A methionine near the start of the target chain lay beneath a cluster of binder side chains, flanked by an arginine and surrounded by other oily and charged residues. The target was a periplasmic heavy metal sensor from Myxococcota, and the binder was a three-helix minibinder of 63 residues.

Target sequence: MRGGRRRMLGMLFERLDTTASQEKVIAAAVDELREAMAAHRGELRRTRADVAAATRSPSFDETRLGELFARHDEALTAMRKEVVGALAKVHAVLDDRQRERLADMMEGEGFFRGFGGRGAHWEQGEGGDHWDRDERGERGERGERGERGERRSGPPWA

Starting binder: SRRERAFRWAQAFLQSIALFLAGALYTHEIPDILLAFMDPDASDDDMDRAYERYRRVKRRLAQ

Computed backbone of the complex, before any changes:
Amino acid sequence: MRGGRRRMLGMLFERLDTTASQEKVIAAAVDELREAMAAHRGELRRTRADVAAATRSPSFDETRLGELFARHDEALTAMRKEVVGALAKVHAVLDDRQRERLADMMEGEGFFRGFGGRGAHWEQGEGGDHWDRDERGERGERGERGERGERRSGPPWA
Amino acid sequence: SRRERAFRWAQAFLQSIALFLAGALYTHEIPDILLAFMDPDASDDDMDRAYERYRRVKRRLAQ
């Protein structure tokens, strides 16, 4: 069912305590970014296919490989510029406290730690529902089937 | 819970942005992860798949 992005953005907005006006700007920035990045995606796929083909060849020219990488790097640079542009739009509409919260999330601050540590408050407000899924099923499924590094890491994901 | 799930998606999206700008990877994986999180038609399962791809990329970077 659709709505996954809406729920993701809704959680971001809840965490930042955004106003409706700020949310419109941020959602539009996300839409614009997606569109701009999608325009470059084909180039990245072509470059990878070309490198794979060159790897199969017994006589690939190093100059040819350099040209392929240059085109690939141009696409990545263009995408990075679009990401910076979107971040600038978001930054411009947030106040200092919202910016700090955004930065904290980017650095890996956990769901519960963002509430400052008061017991009642960090009880997730109603979400107190732990947790049929988050406890084991969700993590176990994705972490235990093929990967396992999750619990060995102190910081969540930096 | 549904709220924790959505939080993980939001954080993974933001961290994928940070990794992309830092130049940690020059592969298609991070741009594709970002595009998946930004897809307005994404289902919750699509978001979970994007999250798992993010987790694999982060694990590789920790090596």

That methionine was Met8, covered by the binder's Trp9, Phe13, Phe37 and Met47. All structures and binding outcomes here were estimated by computation, and none was measured. Each design was compared with the parent, the best binder up to that point.

## Design 1: R8Q

R8Q left predicted binding about the same. Arg8, in the binder's first helix, had no steady partner, and the neutral glutamine only grazed target Glu138. Binder Gln11 and Gln15 lost hydrogen bonds to the backbone of target Met105 and Met106, at no evident cost. The starting binder remained the parent.

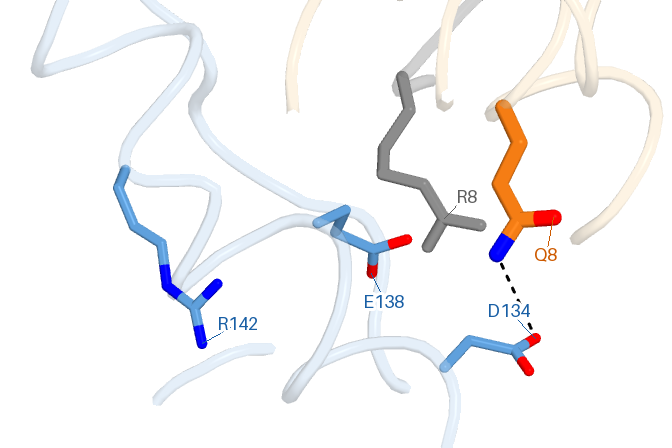
R8Q near target Asp134, Glu138 and Arg142, with the old side chain gray, the new one orange and target residues blue. Only one of the repeated predictions is pictured each time, with dashes for its possible hydrogen bonds; the text counts only contacts that most of the models share.

## Design 2: H28Y

With H28Y, predicted binding was weaker. His28, in the binder's second helix, had brushed target Arg48, and the larger tyrosine rested against it. The closer contact did not explain the decline, and the edit was dropped.

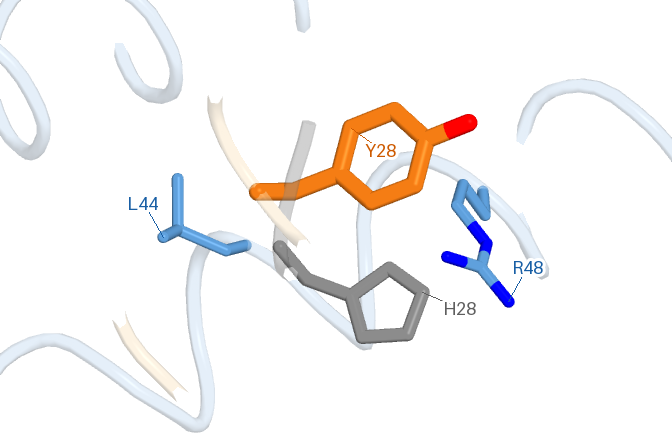
H28Y beside target Leu44 and Arg48.

## Design 3: Y26F

Y26F weakened predicted binding. Neither ring at this binder loop position touched the target steadily, yet the pose shifted. The lost hydroxyl may have helped shape the loop, though the contacts gave no answer. Tyr26 stayed.

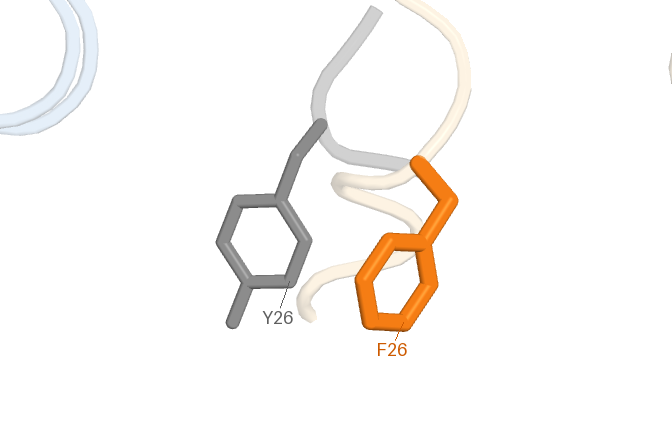
Y26F, with the old binder laid onto the new pose and no target residue close enough to draw.

## Design 4: A6W+Q15D

A6W+Q15D made little difference to predicted binding. In the binder's first helix, tryptophan lay against target Arg7 and Met11 just as the much smaller Ala6 had. Asp15 gave up the glutamine's packing and backbone hydrogen bond with target Met106, and the pose moved. The edits may each have been harmless or may have offset one another. Neither was kept.

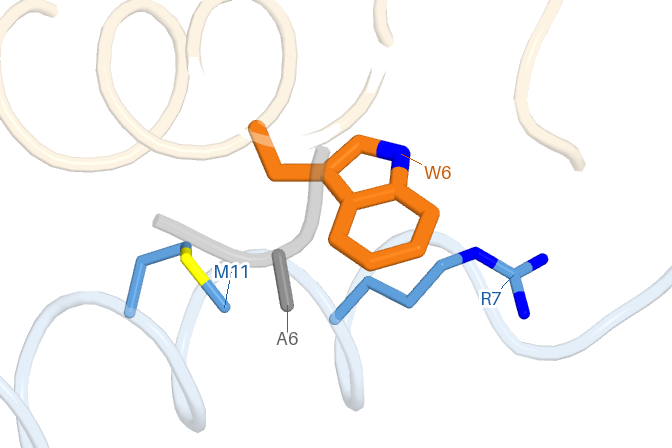
A6W against target Arg7 and Met11.

## Design 5: F7Y+L34H

Predicted binding was weaker for F7Y+L34H. Binder Phe7 had nestled among target Met11, Arg15, Met105, Gly110 and Phe111; tyrosine lost Arg15 and Gly110 and reached Phe115. In the second helix, His34 met target Met37 as leucine had. Both edits put polar groups on largely oily surfaces, a plausible cost that could not be assigned to either alone. The parent stood.

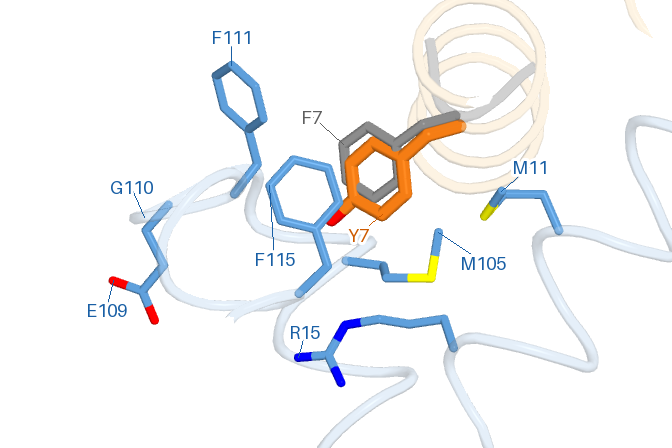
F7Y among target Met11, Arg15, Met105, Glu109, Gly110, Phe111 and Phe115.

## Design 6: Q15L+K58L

Q15L+K58L also gave weaker predicted binding. Binder Leu15 left target Met106 for Trp157, near the chain's end. Leu58, replacing a third-helix lysine with no steady partner, settled on the same tryptophan. The new oily surface may have favored a less suitable pose. Losing the Met106 hydrogen bond was an insufficient explanation, since designs 1 and 4 had tolerated that. The pair was discarded.

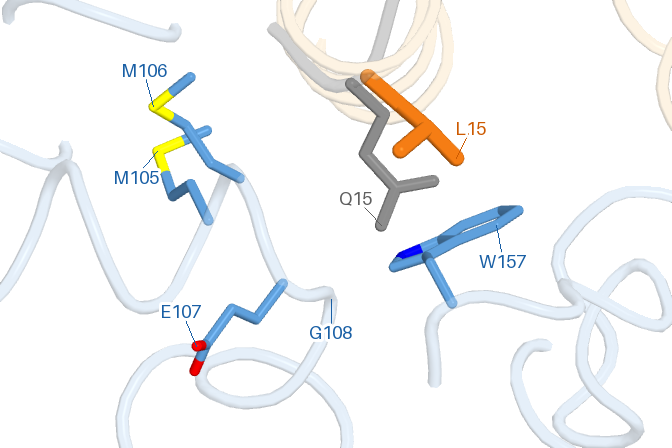
Q15L with target Met105, Met106, Glu107, Gly108 and Trp157.

## Design 7: P31I+L34I

With P31I+L34I, predicted binding was much stronger. In the binder's second helix, Pro31 had touched target Leu44 and Met79; isoleucine kept Met79 and exchanged Leu44 for Met37, which Ile34 also contacted. As the pose shifted, binder Asp32 gained a salt bridge to target Arg45, binder Ile17 moved from target Leu87 to Val83, and binder Phe20 lost target Leu76 and a hydrogen bond with Arg80.

Branched hydrocarbon side chains plausibly suited the flexible methionines, and removing proline may have steadied the helix. The edits were never separated, so they shared the credit. This design became the parent.

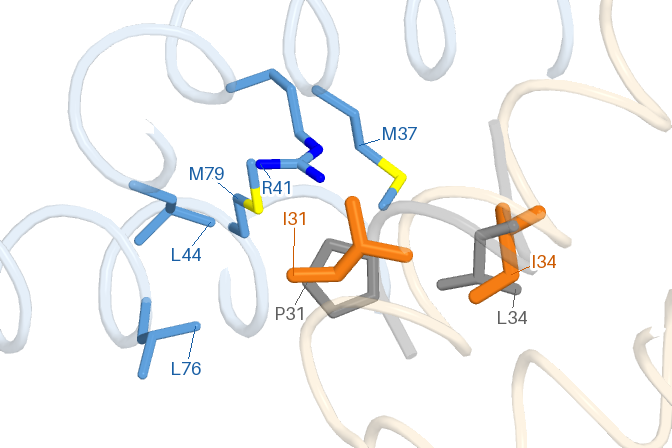
P31I+L34I facing target Met37, Arg41, Leu44, Leu76 and Met79.

## Design 8: F7H+G23I

F7H+G23I made predicted binding much weaker, and no reliable pose emerged, so new contacts could not be read. Histidine put a smaller, polar ring where binder Phe7 had filled the patch around target Met11 and Phe111. Isoleucine replaced Gly23, a binder loop residue without steady contacts, whose flexibility may have allowed the turn. Either could have been responsible, and both were dropped.

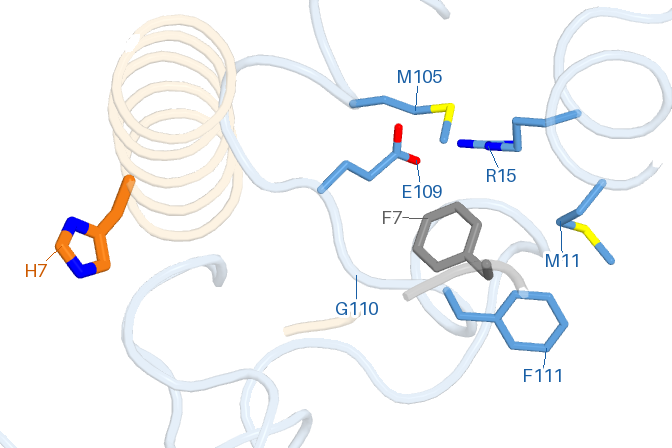
F7H laid onto the parent's pose, near target Met11, Arg15, Met105, Glu109, Gly110 and Phe111.

## Design 9: L19M+A24Y

Predicted binding was far weaker with L19M+A24Y. Leu19, in the binder's first helix, had leaned on target Trp157, and methionine held no steady contact. Loop position 24 had no steady partner before or after. The pose shifted, perhaps through the lost packing or a crowded loop, and the parent was retained.

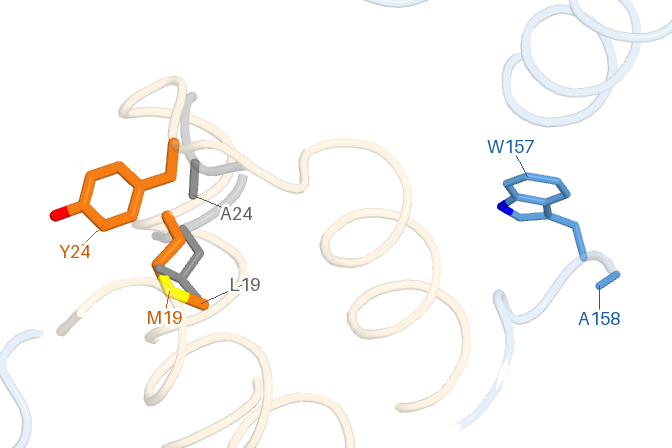
L19M+A24Y near target Trp157 and Ala158.

## Design 10: A22S

A22S strengthened predicted binding. Neither residue, at the end of the binder's first helix, made steady target contact. The pose adjusted, however, and neighboring Leu21 gained packing against target Val84, while binder Arg2 came near the like-charged target Arg7. A small hydroxyl can stabilize a helix end, so the benefit may have been indirect. This became the new parent.

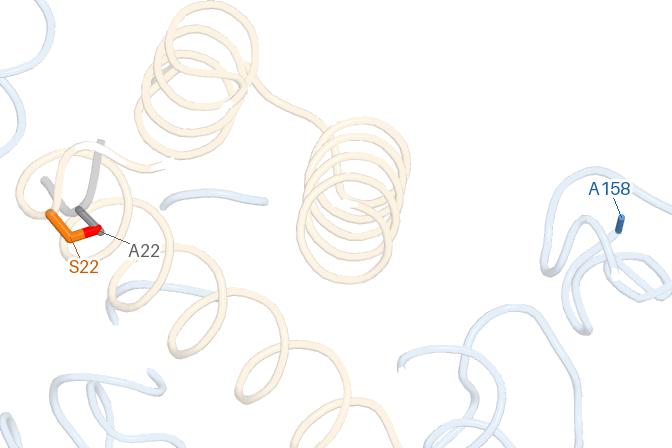
A22S near target Ala158.

## Design 11: H28Y+M38L

H28Y+M38L produced no clear change in predicted binding. By now binder His28 lay against target Arg41 and Leu44 and hydrogen-bonded to His72. Tyrosine kept the latter two partners and lost Arg41. Binder Leu38 retained target Leu33 and Arg34 but lost Val30. Tyr28 had fared worse in design 2, so its effect seemed to depend on its surroundings. Neither edit was carried forward.

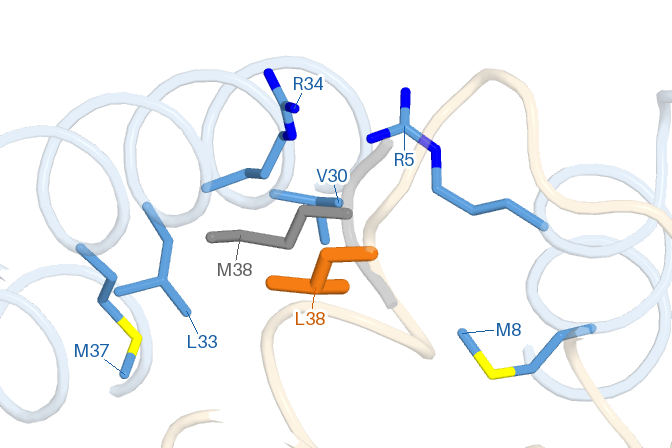
M38L among target Arg5, Met8, Val30, Leu33, Arg34 and Met37.

## Design 12: D44E

After D44E, predicted binding held level. Asp44, in the binder's third helix, had formed a salt bridge with target Arg7; the longer glutamate preserved it and added packing. Either acid appeared to serve, and the parent kept aspartate.

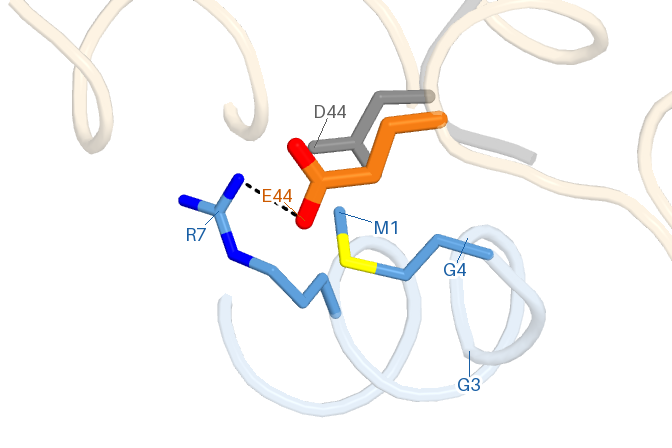
D44E beside target Met1, Gly3, Gly4 and Arg7.

## Design 13: R59E

R59E left predicted binding essentially unchanged. The charge reversal fell late in the binder's third helix, without steady target contact either way. Binder Asp32 lost its bridge to target Arg45 in the shifted pose, suggesting that this bridge was dispensable. The edit was not adopted.

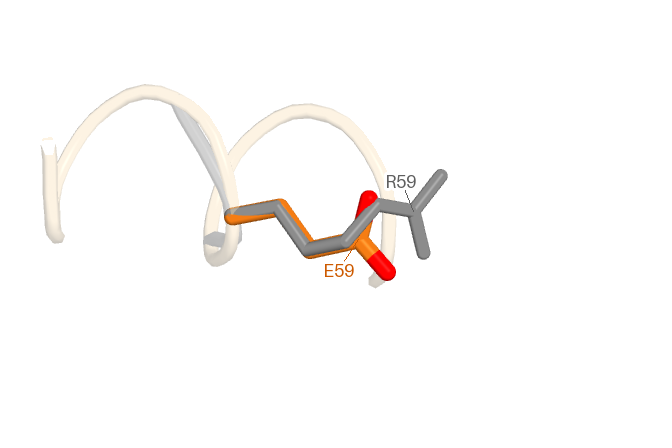
R59E, with the old binder laid onto the new pose and no target residue near enough to show.

## Design 14: D32A+M47F

Predicted binding was about equal for D32A+M47F. Binder Ala32 surrendered the salt bridges to target Arg41 and Arg45, while Phe47 covered target Gly4, Arg5 and Met8 as methionine had. Unless the ring compensated, those bridges contributed little, as can happen with charges exposed to water. The parent was unchanged.

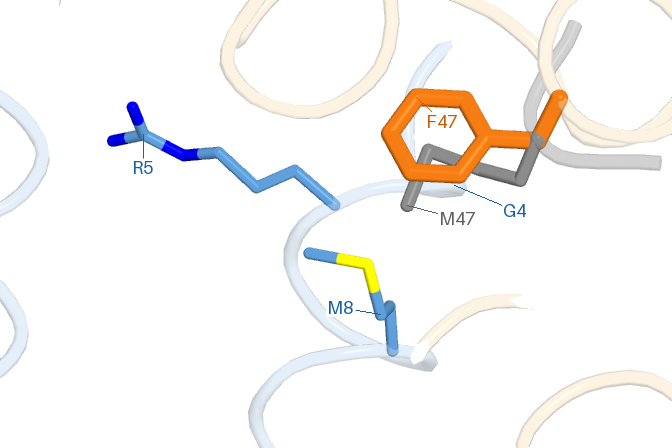
M47F against target Gly4, Arg5 and Met8.

## Design 15: M38L

M38L alone neither strengthened nor weakened predicted binding appreciably. The shorter binder leucine again missed target Val30 but kept Leu33, Arg34 and the backbone hydrogen bond to Arg5. Either oily side chain seemed adequate, which implied that Tyr28 had also been roughly neutral in design 11. Met38 stayed.

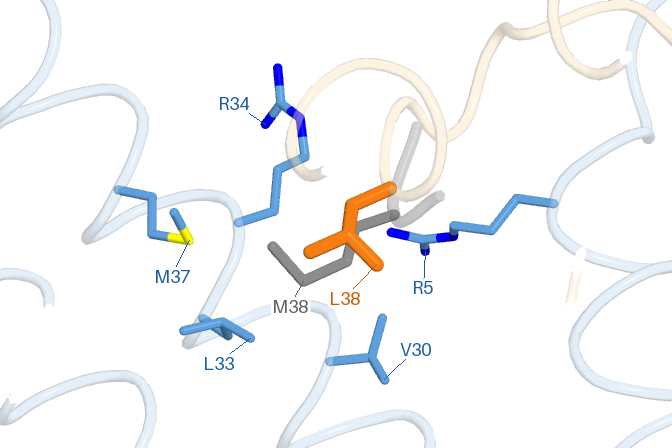
M38L with target Arg5, Val30, Leu33, Arg34 and Met37.

## Design 16: W9Y

With W9Y, predicted binding stayed much as it was. The smaller ring in the binder's first helix lost target Gly4 but still covered Met8, apparently enough for this position. The parent kept tryptophan.

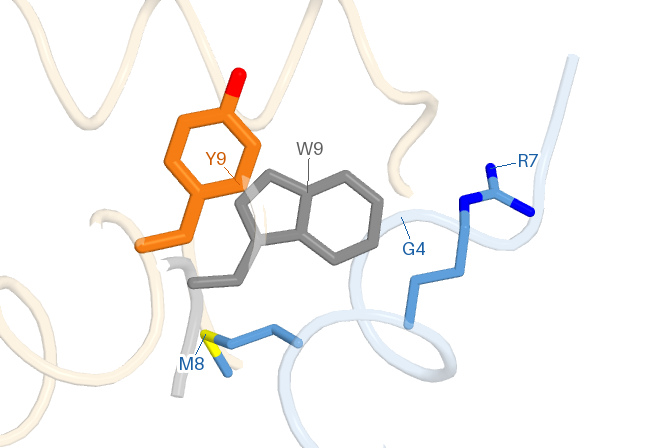
W9Y near target Gly4, Arg7 and Met8.

## Design 17: Q11N+A42L

Q11N+A42L had little effect on predicted binding. Binder Gln11 had hydrogen-bonded to the backbone of target Met105 and Glu109, whereas the shorter asparagine only skimmed Met105. In the binder's loop, Leu42 kept a main-chain hydrogen bond with target Gly4 and lost that with Gly3. The lost bonds appeared expendable, but the pair offered no gain and was set aside.

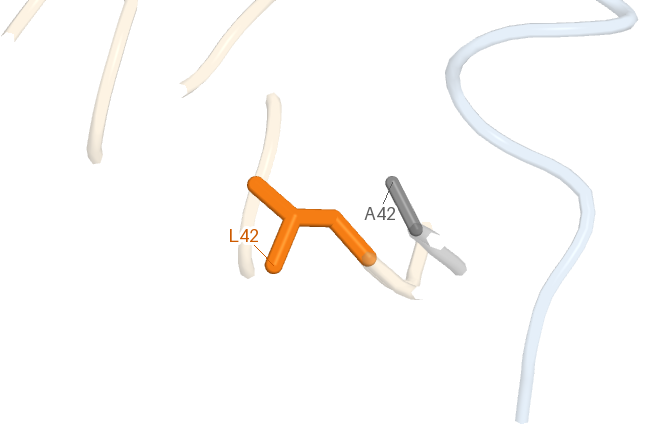
A42L, with no target residue close enough to draw.

## Design 18: E4S

Predicted binding remained comparable with E4S. Glu4, early in the binder's first helix, had lain on target Phe111 and Phe112; serine merely brushed Glu135. Binder Phe7 also lost target Gly110 and Phe111, suggesting that this edge of the site could loosen cheaply. The edit was not kept.

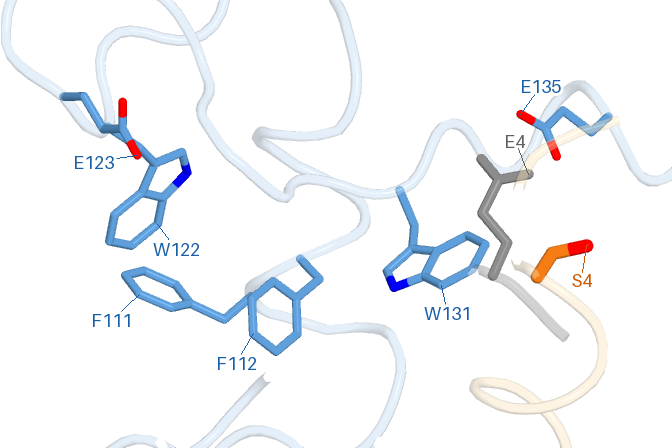
E4S with target Phe111, Phe112, Trp122, Glu123, Trp131 and Glu135.

## What the predictions favored

The best binder was design 10, carrying A22S+P31I+L34I. Its modelled interface was confident, and its predicted binding was much stronger than at the start.

Final binder: SRRERAFRWAQAFLQSIALFLSGALYTHEIIDIILAFMDPDASDDDMDRAYERYRRVKRRLAQ

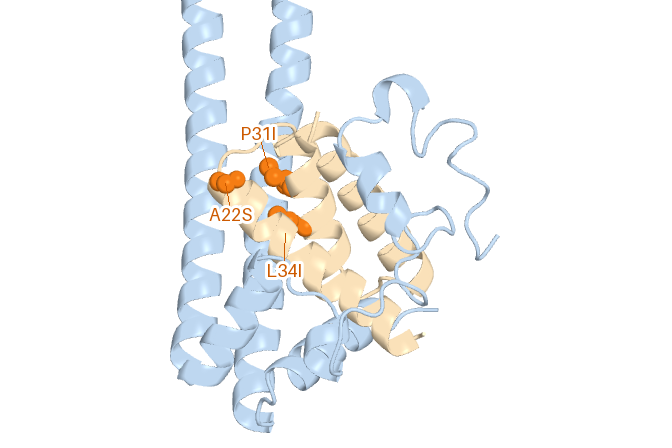
The final complex, with the target pale blue, the binder pale orange and side chains changed from the start as orange spheres.

The predictions favored oily side chains over the target's methionines. The clearest gain came from binder Ile31 and Ile34 together, at target Met37 and Met79. Binder Phe7 occupied the patch around target Met11 and Met105, while target Met8 accepted tryptophan or tyrosine at binder position 9 and methionine or phenylalanine at 47. Position 38 took methionine or leucine. Binder Phe13, Leu14, Ile17, Phe20, Leu21, Leu35 and Phe37 supplied further packing but were never edited.

Polar contacts looked more forgiving: either acid at binder position 44 paired with target Arg7, and the bonds from binder Gln11, Gln15 and Asp32 could be lost without a clear predicted penalty. Around the end of the first helix, the predictions favored Ser22 and Tyr26, although neither steadily touched the target.

On the evidence of paired edits only, the predictions argued against polar rings at binder positions 7 and 34, leucines at 15 and 58, methionine at 19, and bulky side chains at loop positions 23 and 24.